# Designing a minibinder for an ArsR-type helix-turn-helix protein

The binder covers a largely helical surface of an HTH ArsR-type domain-containing protein from the DPANN group, where hydrophobic side chains lie among charged and polar ones. It is 83 residues long and makes contact mainly through its first and third helices.

Target sequence: MDTLNVERSFIDRIGKIVKQWGLGEPAGRVWATLLFSERSLSQRQIAEKTGYSLSLVSPSLKILEKLDMVRSIRGQGKEKLYEQAVSFVEAFGTLIKRFVEQDVKPLIAQLEGVSKTVNATKRRNLRKLAREYRHLEEGLRAFSSEGLVKSMAPEKVGRPTT

Starting binder: SIFDPILDFLDLKKLEWEAAGNEEAAEIFKDGHDELAEAVSDLEDAIDNGDPLDDILEALSNVSNALDDFADQWQAYYDRVTQ

Predicted starting complex, target first:
Amino acid sequence: MDTLNVERSFIDRIGKIVKQWGLGEPAGRVWATLLFSERSLSQRQIAEKTGYSLSLVSPSLKILEKLDMVRSIRGQGKEKLYEQAVSFVEAFGTLIKRFVEQDVKPLIAQLEGVSKTVNATKRRNLRKLAREYRHLEEGLRAFSSEGLVKSMAPEKVGRPTT
Amino acid sequence: SIFDPILDFLDLKKLEWEAAGNEEAAEIFKDGHDELAEAVSDLEDAIDNGDPLDDILEALSNVSNALDDFADQWQAYYDRVTQ
Repeated sequence: MDTLNVERSFIDRIGKIVKQWGLGEPAGRVWATLLFSERSLSQRQIAEKTGYSLSLVSPSLKILEKLDMVRSIRGQGKEKLYEQAVSFVEAFGTLIKRFVEQDVKPLIAQLEGVSKTVNATKRRNLRKLAREYRHLEEGLRAFSSEGLVKSMAPEKVGRPTT
Repeated sequence: SIFDPILDFLDLKKLEWEAAGNEEAAEIFKDGHDELAEAVSDLEDAIDNGDPLDDILEALSNVSNALDDFADQWQAYYDRVTQ
């Protein structure tokens, strides 16, 4: 079995997932490369593995560090090395929570605000819609809850695990 | 669809569990994916067809239910296998 071809396929899929959540495909591919790495990597090694320039890798890592999806460590010598900070499932849970905060909760607030300014028929309909979006918020939070997310997280690839 | 990332996640996790040889875990992710995909498709169809509001609300409720169903099924499985 050619593990490089399988790894590249998963990296591509993870990159597309992260792109759909607004992080950009370069950040997703950088993070996926680190997920499948057996060791921490320098920016140059990441660029080599992704085919990206350093000028694309560096900002991607800054975004990922801000989201706690990647951490830097000091390697031997003076070079910064990077590794994933959380499992794929934990990172995905963080992205769902971000979707809830940035999109779902503001929509609910907008529906509730507008409902106060319209006639009774429209108010009833807007309240029904807001109620269903609150149900969606609750479903997304259950799906991304810390306990559930941790239960779905496999051990990191290449580490001693049980 | 804005739910495509969740659907792709569920399918990828199914493949990971299959590769690990855990068919029961893989089936839970497959069932979660399939239920959510059907609910999302129904919601999109209801919106595109201009269905009455109550039908659109029911379709949206089914999306939320699919998320809840997956969370419940996985939690029940996890509690059982980690006793």

All structures here are computer models, and the effect of each mutation is inferred from them rather than measured. Mutations are always in the binder, and each design is compared with its parent, the best design up to that point.

## Design 1: Pro5→Gln

Does binding get better or worse with Pro5→Gln?

Prediction: Better, most likely.

In the first helix, Pro5 rests against the target's Ile17, Gln20 and Trp21. Glutamine instead hydrogen-bonds to Trp21 and reaches Leu95, while binder Ile2, Phe9 and Leu12 gain contacts and Ile6 and Ala71 lose some. The new bond may help, as may restoring the backbone NH that proline lacks. This design becomes the parent.

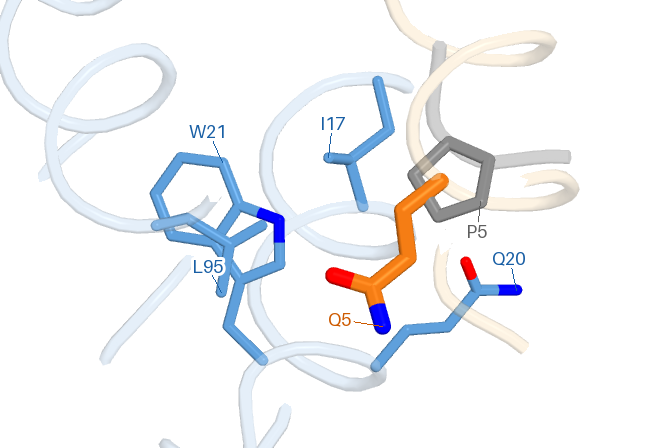
Pro5→Gln beside target Ile17, Gln20, Trp21 and Leu95, with the old side chain gray, the new one orange and the target blue. Only one of the repeated predictions is pictured each time, with dashes for its possible hydrogen bonds; the description keeps to bonds found in a majority of the models.

## Design 2: Ser61→Asn/Asn65→Gly

If I order Ser61→Asn/Asn65→Gly, should I expect tighter or weaker binding?

Prediction: Neither; it is about the same.

Both third-helix positions start at the fringe of the interface. Asn61 forms hydrogen bonds with the target's Glu132 and His135, while position 65 still only grazes His135. Glycine's low helix propensity could cancel a gain, but the two effects cannot be separated. Neither mutation is kept.

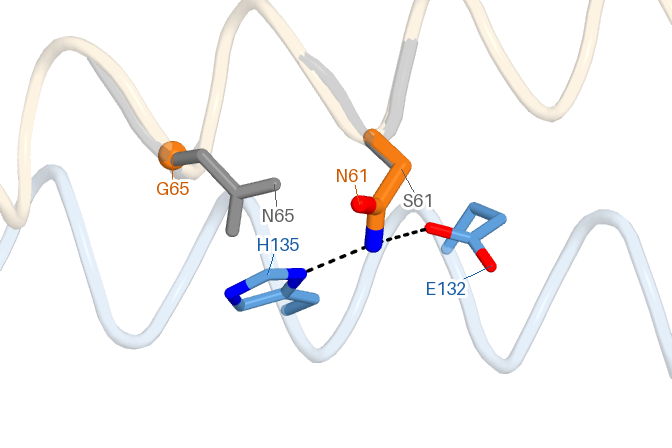
Ser61→Asn/Asn65→Gly with target Glu132 and His135.

## Design 3: Asp68→Lys

Is the binder improved by Asp68→Lys?

Prediction: It appears not; little changes.

Asp68, in the third helix, hydrogen-bonds to the target's His135. Lysine gives that up for a salt bridge with Glu138 and contact with Gly139. With a partner available for either charge, the exchange seems even. Asp68 stays.

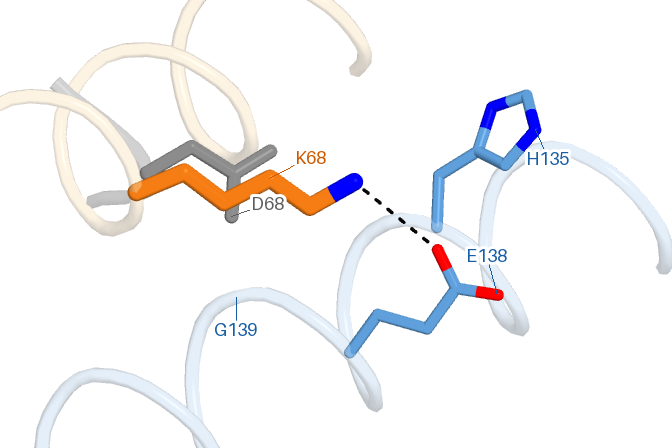
Asp68→Lys near target His135, Glu138 and Gly139.

## Design 4: Trp17→Phe

Does Trp17→Phe make a better or a worse binder?

Prediction: Neither; it stays comparable.

The first helix's Trp17 hydrogen-bonds to the backbone of target Met152 and touches Pro154. Phenylalanine cannot make that bond but lies against Met152, Ala153, Pro154 and Val157, and this broader packing may compensate. The parent keeps tryptophan.

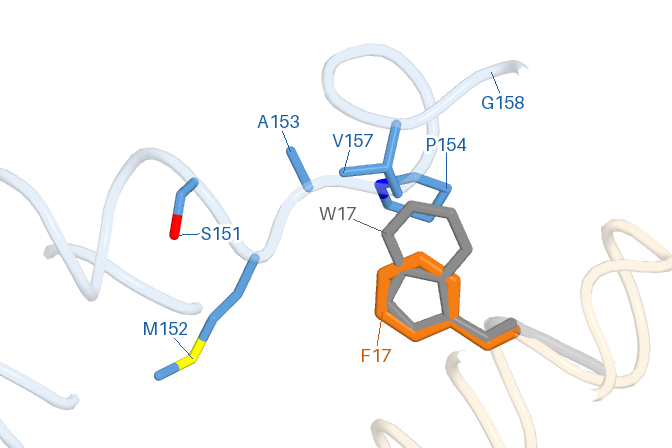
Trp17→Phe beside target Met152, Ala153, Pro154 and Val157.

## Design 5: Leu15→Phe

Where does Leu15→Phe stand relative to the parent?

Prediction: Level with it.

Leu15, in the first helix, meets the target's Phe10 and Arg13. The larger ring keeps both contacts and adds Ser9, but extra hydrophobic surface apparently earns little here. The mutation is set aside.

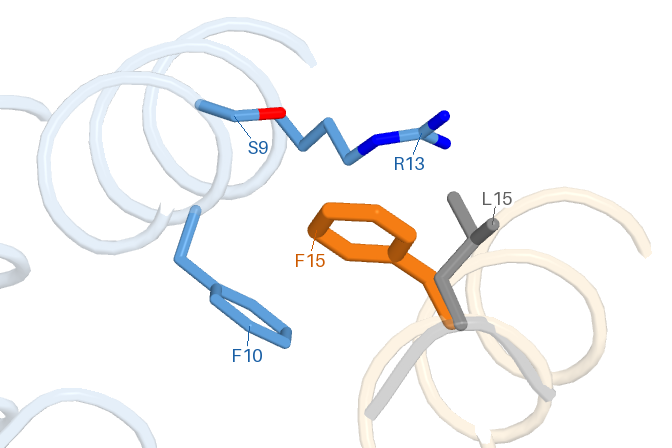
Leu15→Phe with target Ser9, Phe10 and Arg13.

## Design 6: Ser64→Met

Does Ser64→Met outperform the parent?

Prediction: No, it underperforms by a wide margin.

Ser64, in the third helix, sits against the target's His135 and hydrogen-bonds to the backbone of Leu136. Methionine touches both but loses the bond, and binder Ile2, Leu15 and Leu60 each lose a contact. A long side chain probably disturbs a close approach between helices that suits a small hydroxyl. Ser64 is retained.

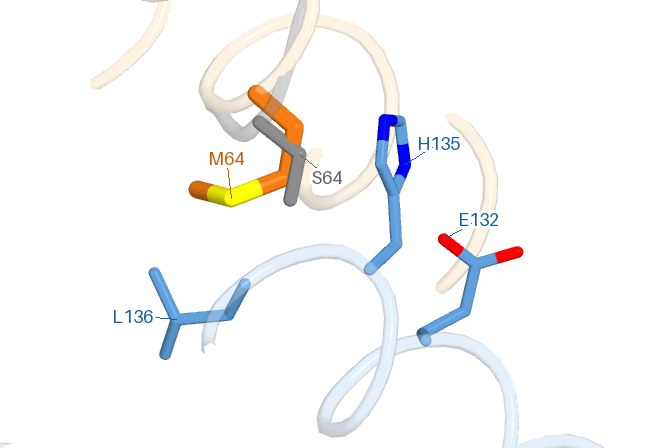
Ser64→Met beside target Glu132, His135 and Leu136.

## Design 7: Leu12→Ile

Can you tell me whether Leu12→Ile helps or hurts binding?

Prediction: Most likely neither.

From the first helix, Leu12 contacts the target's Phe10, Arg13, Ile14, Ile17 and Phe88. Isoleucine keeps all but Phe10, which binder Ala19 also stops touching. This mostly nonpolar patch seems to accept either shape. Leucine remains.

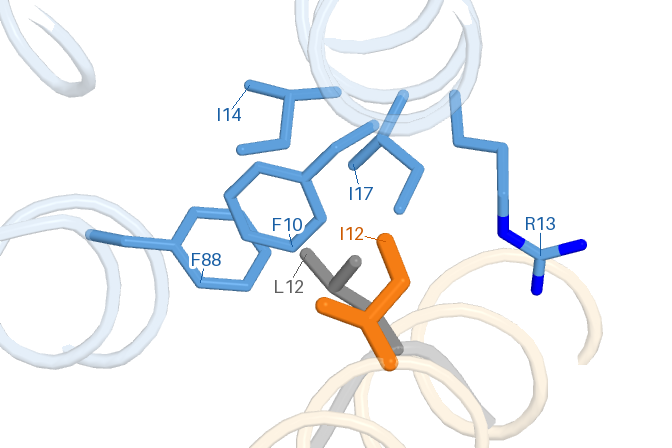
Leu12→Ile among target Phe10, Arg13, Ile14, Ile17 and Phe88.

## Design 8: Ile6→Arg

Suppose I choose Ile6→Arg. Does it bind better or worse than the parent?

Prediction: Worse; binding drops sharply.

Ile6, in the first helix, nestles among the target's Phe92, Ile96 and Phe143. With arginine, the binder cannot be placed reliably, so its contacts are unknown. Burying a long, charged side chain in this oily pocket is the likely problem. The parent stands.

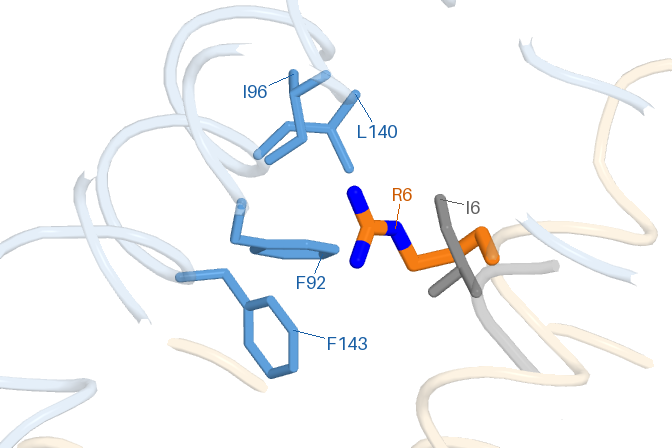
Ile6→Arg with target Phe92, Ile96, Leu140 and Phe143.

## Design 9: Leu60→Phe

Is Leu60→Phe an improvement?

Prediction: Apparently not; binding is much the same.

The third helix's Leu60 leans on target Glu132 and Tyr133. Phenylalanine keeps these and also reaches Leu129 and Leu136. There seems to be room for a ring, though more contacts need not mean a better interface. Leu60 stays.

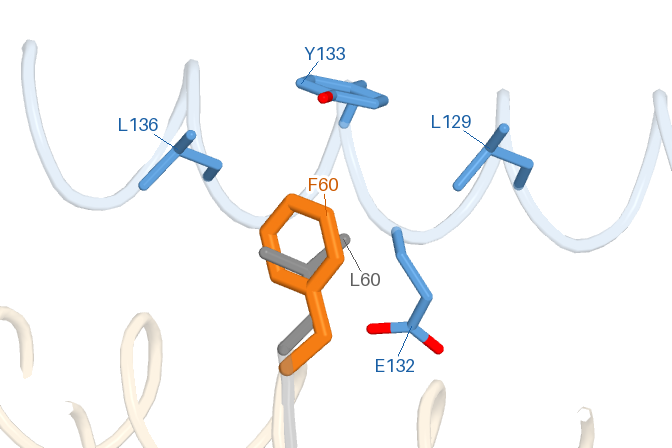
Leu60→Phe against target Leu129, Glu132, Tyr133 and Leu136.

## Design 10: Leu15→Ser

Could you assess whether Leu15→Ser gives a stronger or a weaker binder?

Prediction: Neither; the two are comparable.

Serine still touches the target's Phe10 and replaces leucine's packing against Arg13 with a hydrogen bond. Since leucine, phenylalanine and serine fare alike, this first-helix position appears tolerant of both size and polarity. The parent is unchanged.

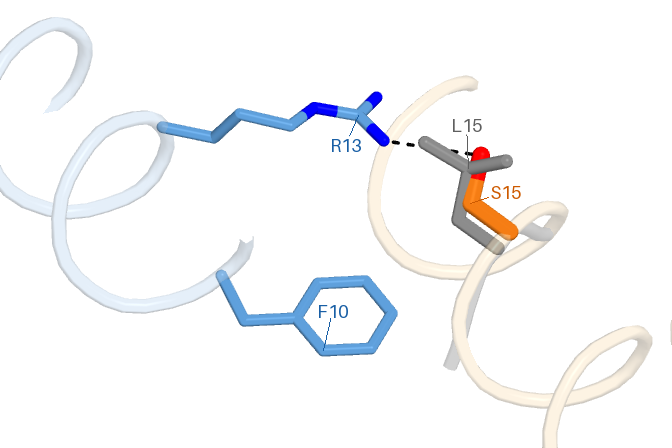
Leu15→Ser with target Phe10 and Arg13.

## Design 11: Ile6→Gln

Where does Ile6→Gln place against the parent?

Prediction: Far behind it.

Glutamine keeps isoleucine's contacts with target Ile96 and Phe143 but loses Phe92, and its amide finds no hydrogen-bond partner on the target. Together with the arginine result, this suggests that the pocket disfavors polar groups even when they are uncharged. Ile6 is retained.

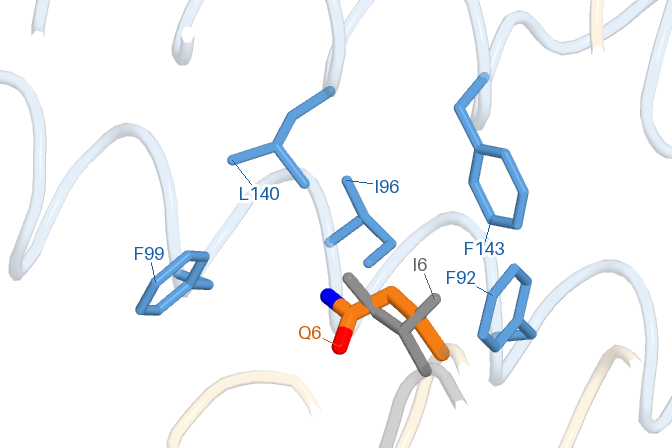
Ile6→Gln among target Phe92, Ile96, Phe99, Leu140 and Phe143.

## Design 12: Tyr78→Glu

Does Tyr78→Glu beat the parent at binding?

Prediction: Yes, it outperforms the parent.

Near the end of the third helix, tyrosine and glutamate both touch the target's Ser151, so the local contacts do not explain the gain. Elsewhere, binder Asp8 gains a hydrogen bond to target Gln20, Lys13 meets target Phe88, and Ala71 meets target Ala142, perhaps reflecting a small shift in seating. This becomes the parent, carrying Gln5 and Glu78.

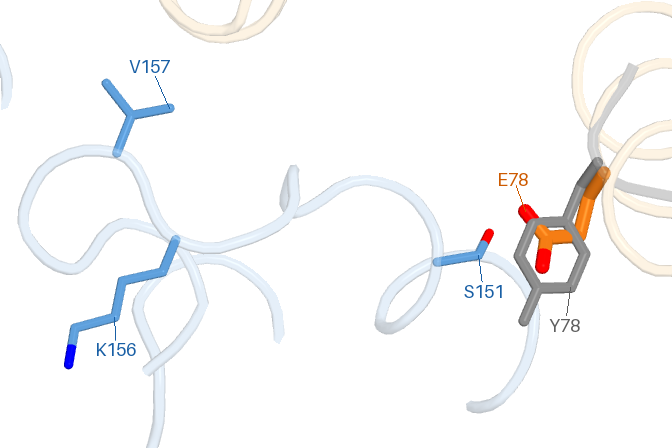
Tyr78→Glu near target Ser151, Lys156 and Val157.

## Design 13: Leu10→Tyr

Does binding get worse or better with Leu10→Tyr?

Prediction: Much worse, most likely.

Leucine and tyrosine both contact the target's Phe143 from the first helix. With tyrosine, however, binder Asp8 loses its bond to target Gln20, Leu12 leaves target Ile17, and Lys13 leaves target Phe88 while bonding to the Met152 backbone. The bulkier ring may nudge the helix out of position. Leu10 stays.

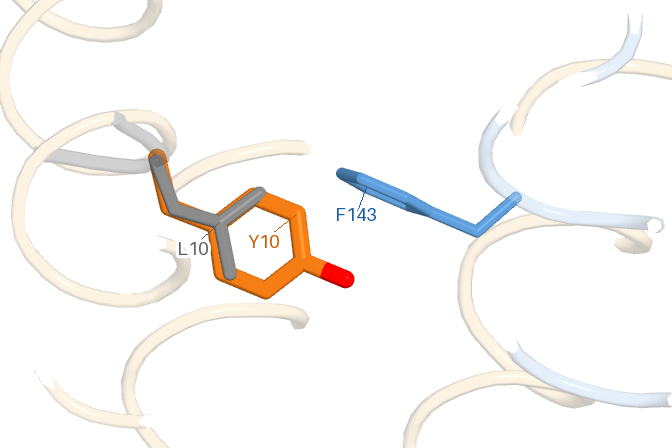
Leu10→Tyr beside target Phe143.

## Design 14: Asp11→Thr/Ser64→Gln

I am considering Asp11→Thr/Ser64→Gln. How does it bind compared with the parent?

Prediction: Worse; binding falls steeply.

In the parent, first-helix Asp11 forms a salt bridge with target Arg13, and Ser64 bonds to the target's Leu136 backbone. The double mutant yields no trustworthy arrangement of the complex. Threonine removes the charge, and glutamine may crowd position 64 as methionine seems to, but neither can be singled out. Both are dropped.

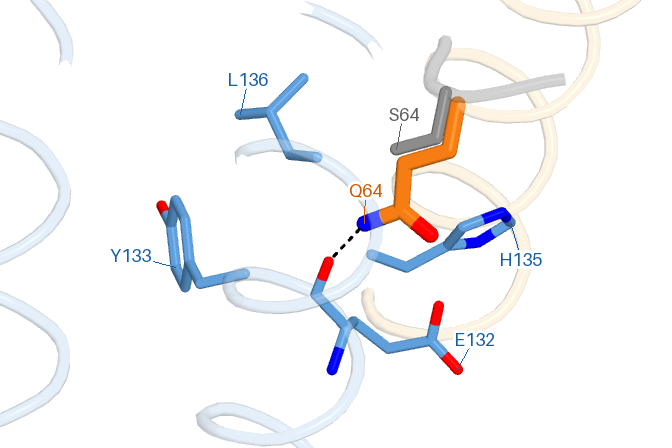
Ser64→Gln with target Glu132, Tyr133, His135 and Leu136.

## Design 15: Ser61→His/Glu78→Asn

Is the binder improved by Ser61→His/Glu78→Asn?

Prediction: It appears so.

Where Ser61 hardly reaches the target's Glu132 and His135, histidine lies against both and hydrogen-bonds to each. Further along the third helix, Asn78 hydrogen-bonds to target Ser151, which glutamate only touches. Both suit their polar surroundings, but the credit cannot be divided. The new parent carries Gln5, His61 and Asn78.

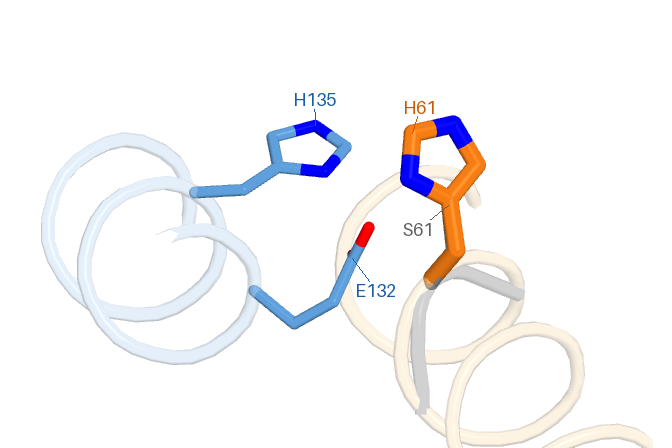
Ser61→His beside target Glu132 and His135.

## Design 16: Asn78→His

Does Asn78→His turn this into a better or a worse binder?

Prediction: Neither; it remains on a par.

Histidine touches the target's Ser151 without asparagine's hydrogen bond. That bond therefore looks dispensable, at least with histidine in its place. Asn78 is kept.

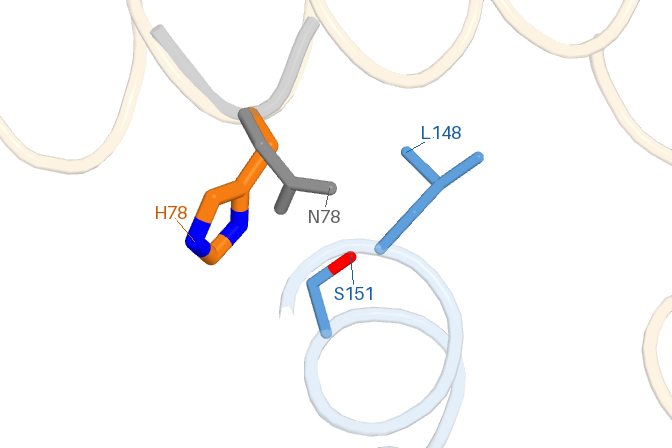
Asn78→His near target Leu148 and Ser151.

## Design 17: Lys13→Ser/Phe29→Leu

Where does Lys13→Ser/Phe29→Leu stand relative to the parent?

Prediction: A long way behind.

First-helix Lys13 lies along the target's Phe88 and Val89 and bonds to the Thr162 backbone, while second-helix Phe29 contacts target Met152. Both smaller replacements only brush Met152. Binder Glu16 and His61 also lose hydrogen bonds, to target Thr162 and His135 respectively. Lost packing is a plausible cause, though either mutation could be responsible. Neither is kept.

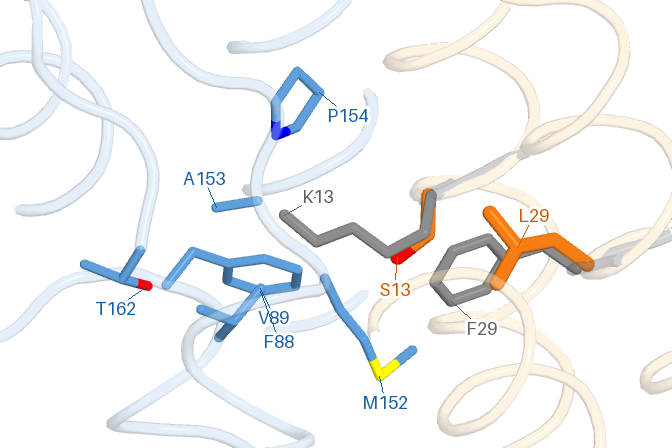
Lys13→Ser/Phe29→Leu with target Phe88, Val89, Met152 and Thr162.

## The resulting binder

Design 15 is the best overall, differing from the start by Pro5→Gln/Ser61→His/Tyr78→Asn. It is predicted to bind far better than the starting binder, and its interface is modelled with confidence. Here Gln5 rests against target Gln20 and Trp21 without its earlier hydrogen bond.

Final binder: SIFDQILDFLDLKKLEWEAAGNEEAAEIFKDGHDELAEAVSDLEDAIDNGDPLDDILEALHNVSNALDDFADQWQAYNDRVTQ

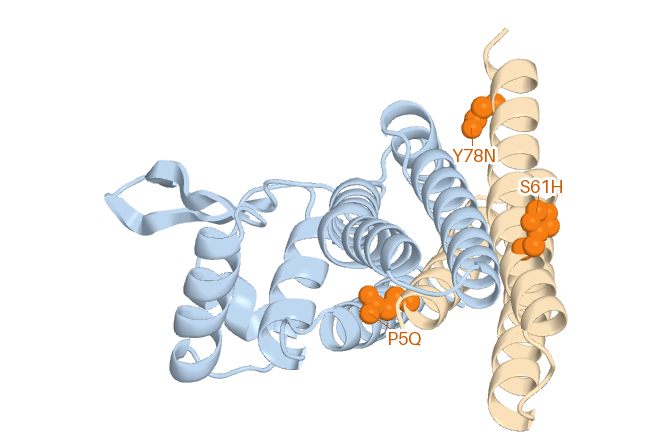
The final complex, with the target pale blue, the binder pale orange and side chains that differ from the start as orange spheres.

## What this target wants

The predictions favor a hydrophobic center, with binder Ile6 against the target's Phe92, Ile96 and Phe143, and leucine rather than tyrosine at position 10. Binder Phe9, Leu67, Phe70 and Trp74 extend this packing, though they are untested. At binder position 64, they favor a small serine able to reach the target's Leu136 backbone.

Around that center, they favor glutamine over proline at binder position 5, and His61, facing target Glu132 and His135, paired with asparagine or histidine at 78. Binder positions 12, 17 and 60 accept the hydrophobic alternatives tried, 68 accepts either charge, and 15 is permissive.

The predictions argue against polar or charged side chains at binder position 6, added bulk at 10 or 64, and shrinking Lys13 and Phe29 together. Keeping Asp11 opposite the target's Arg13 is prudent, although its own contribution is unresolved.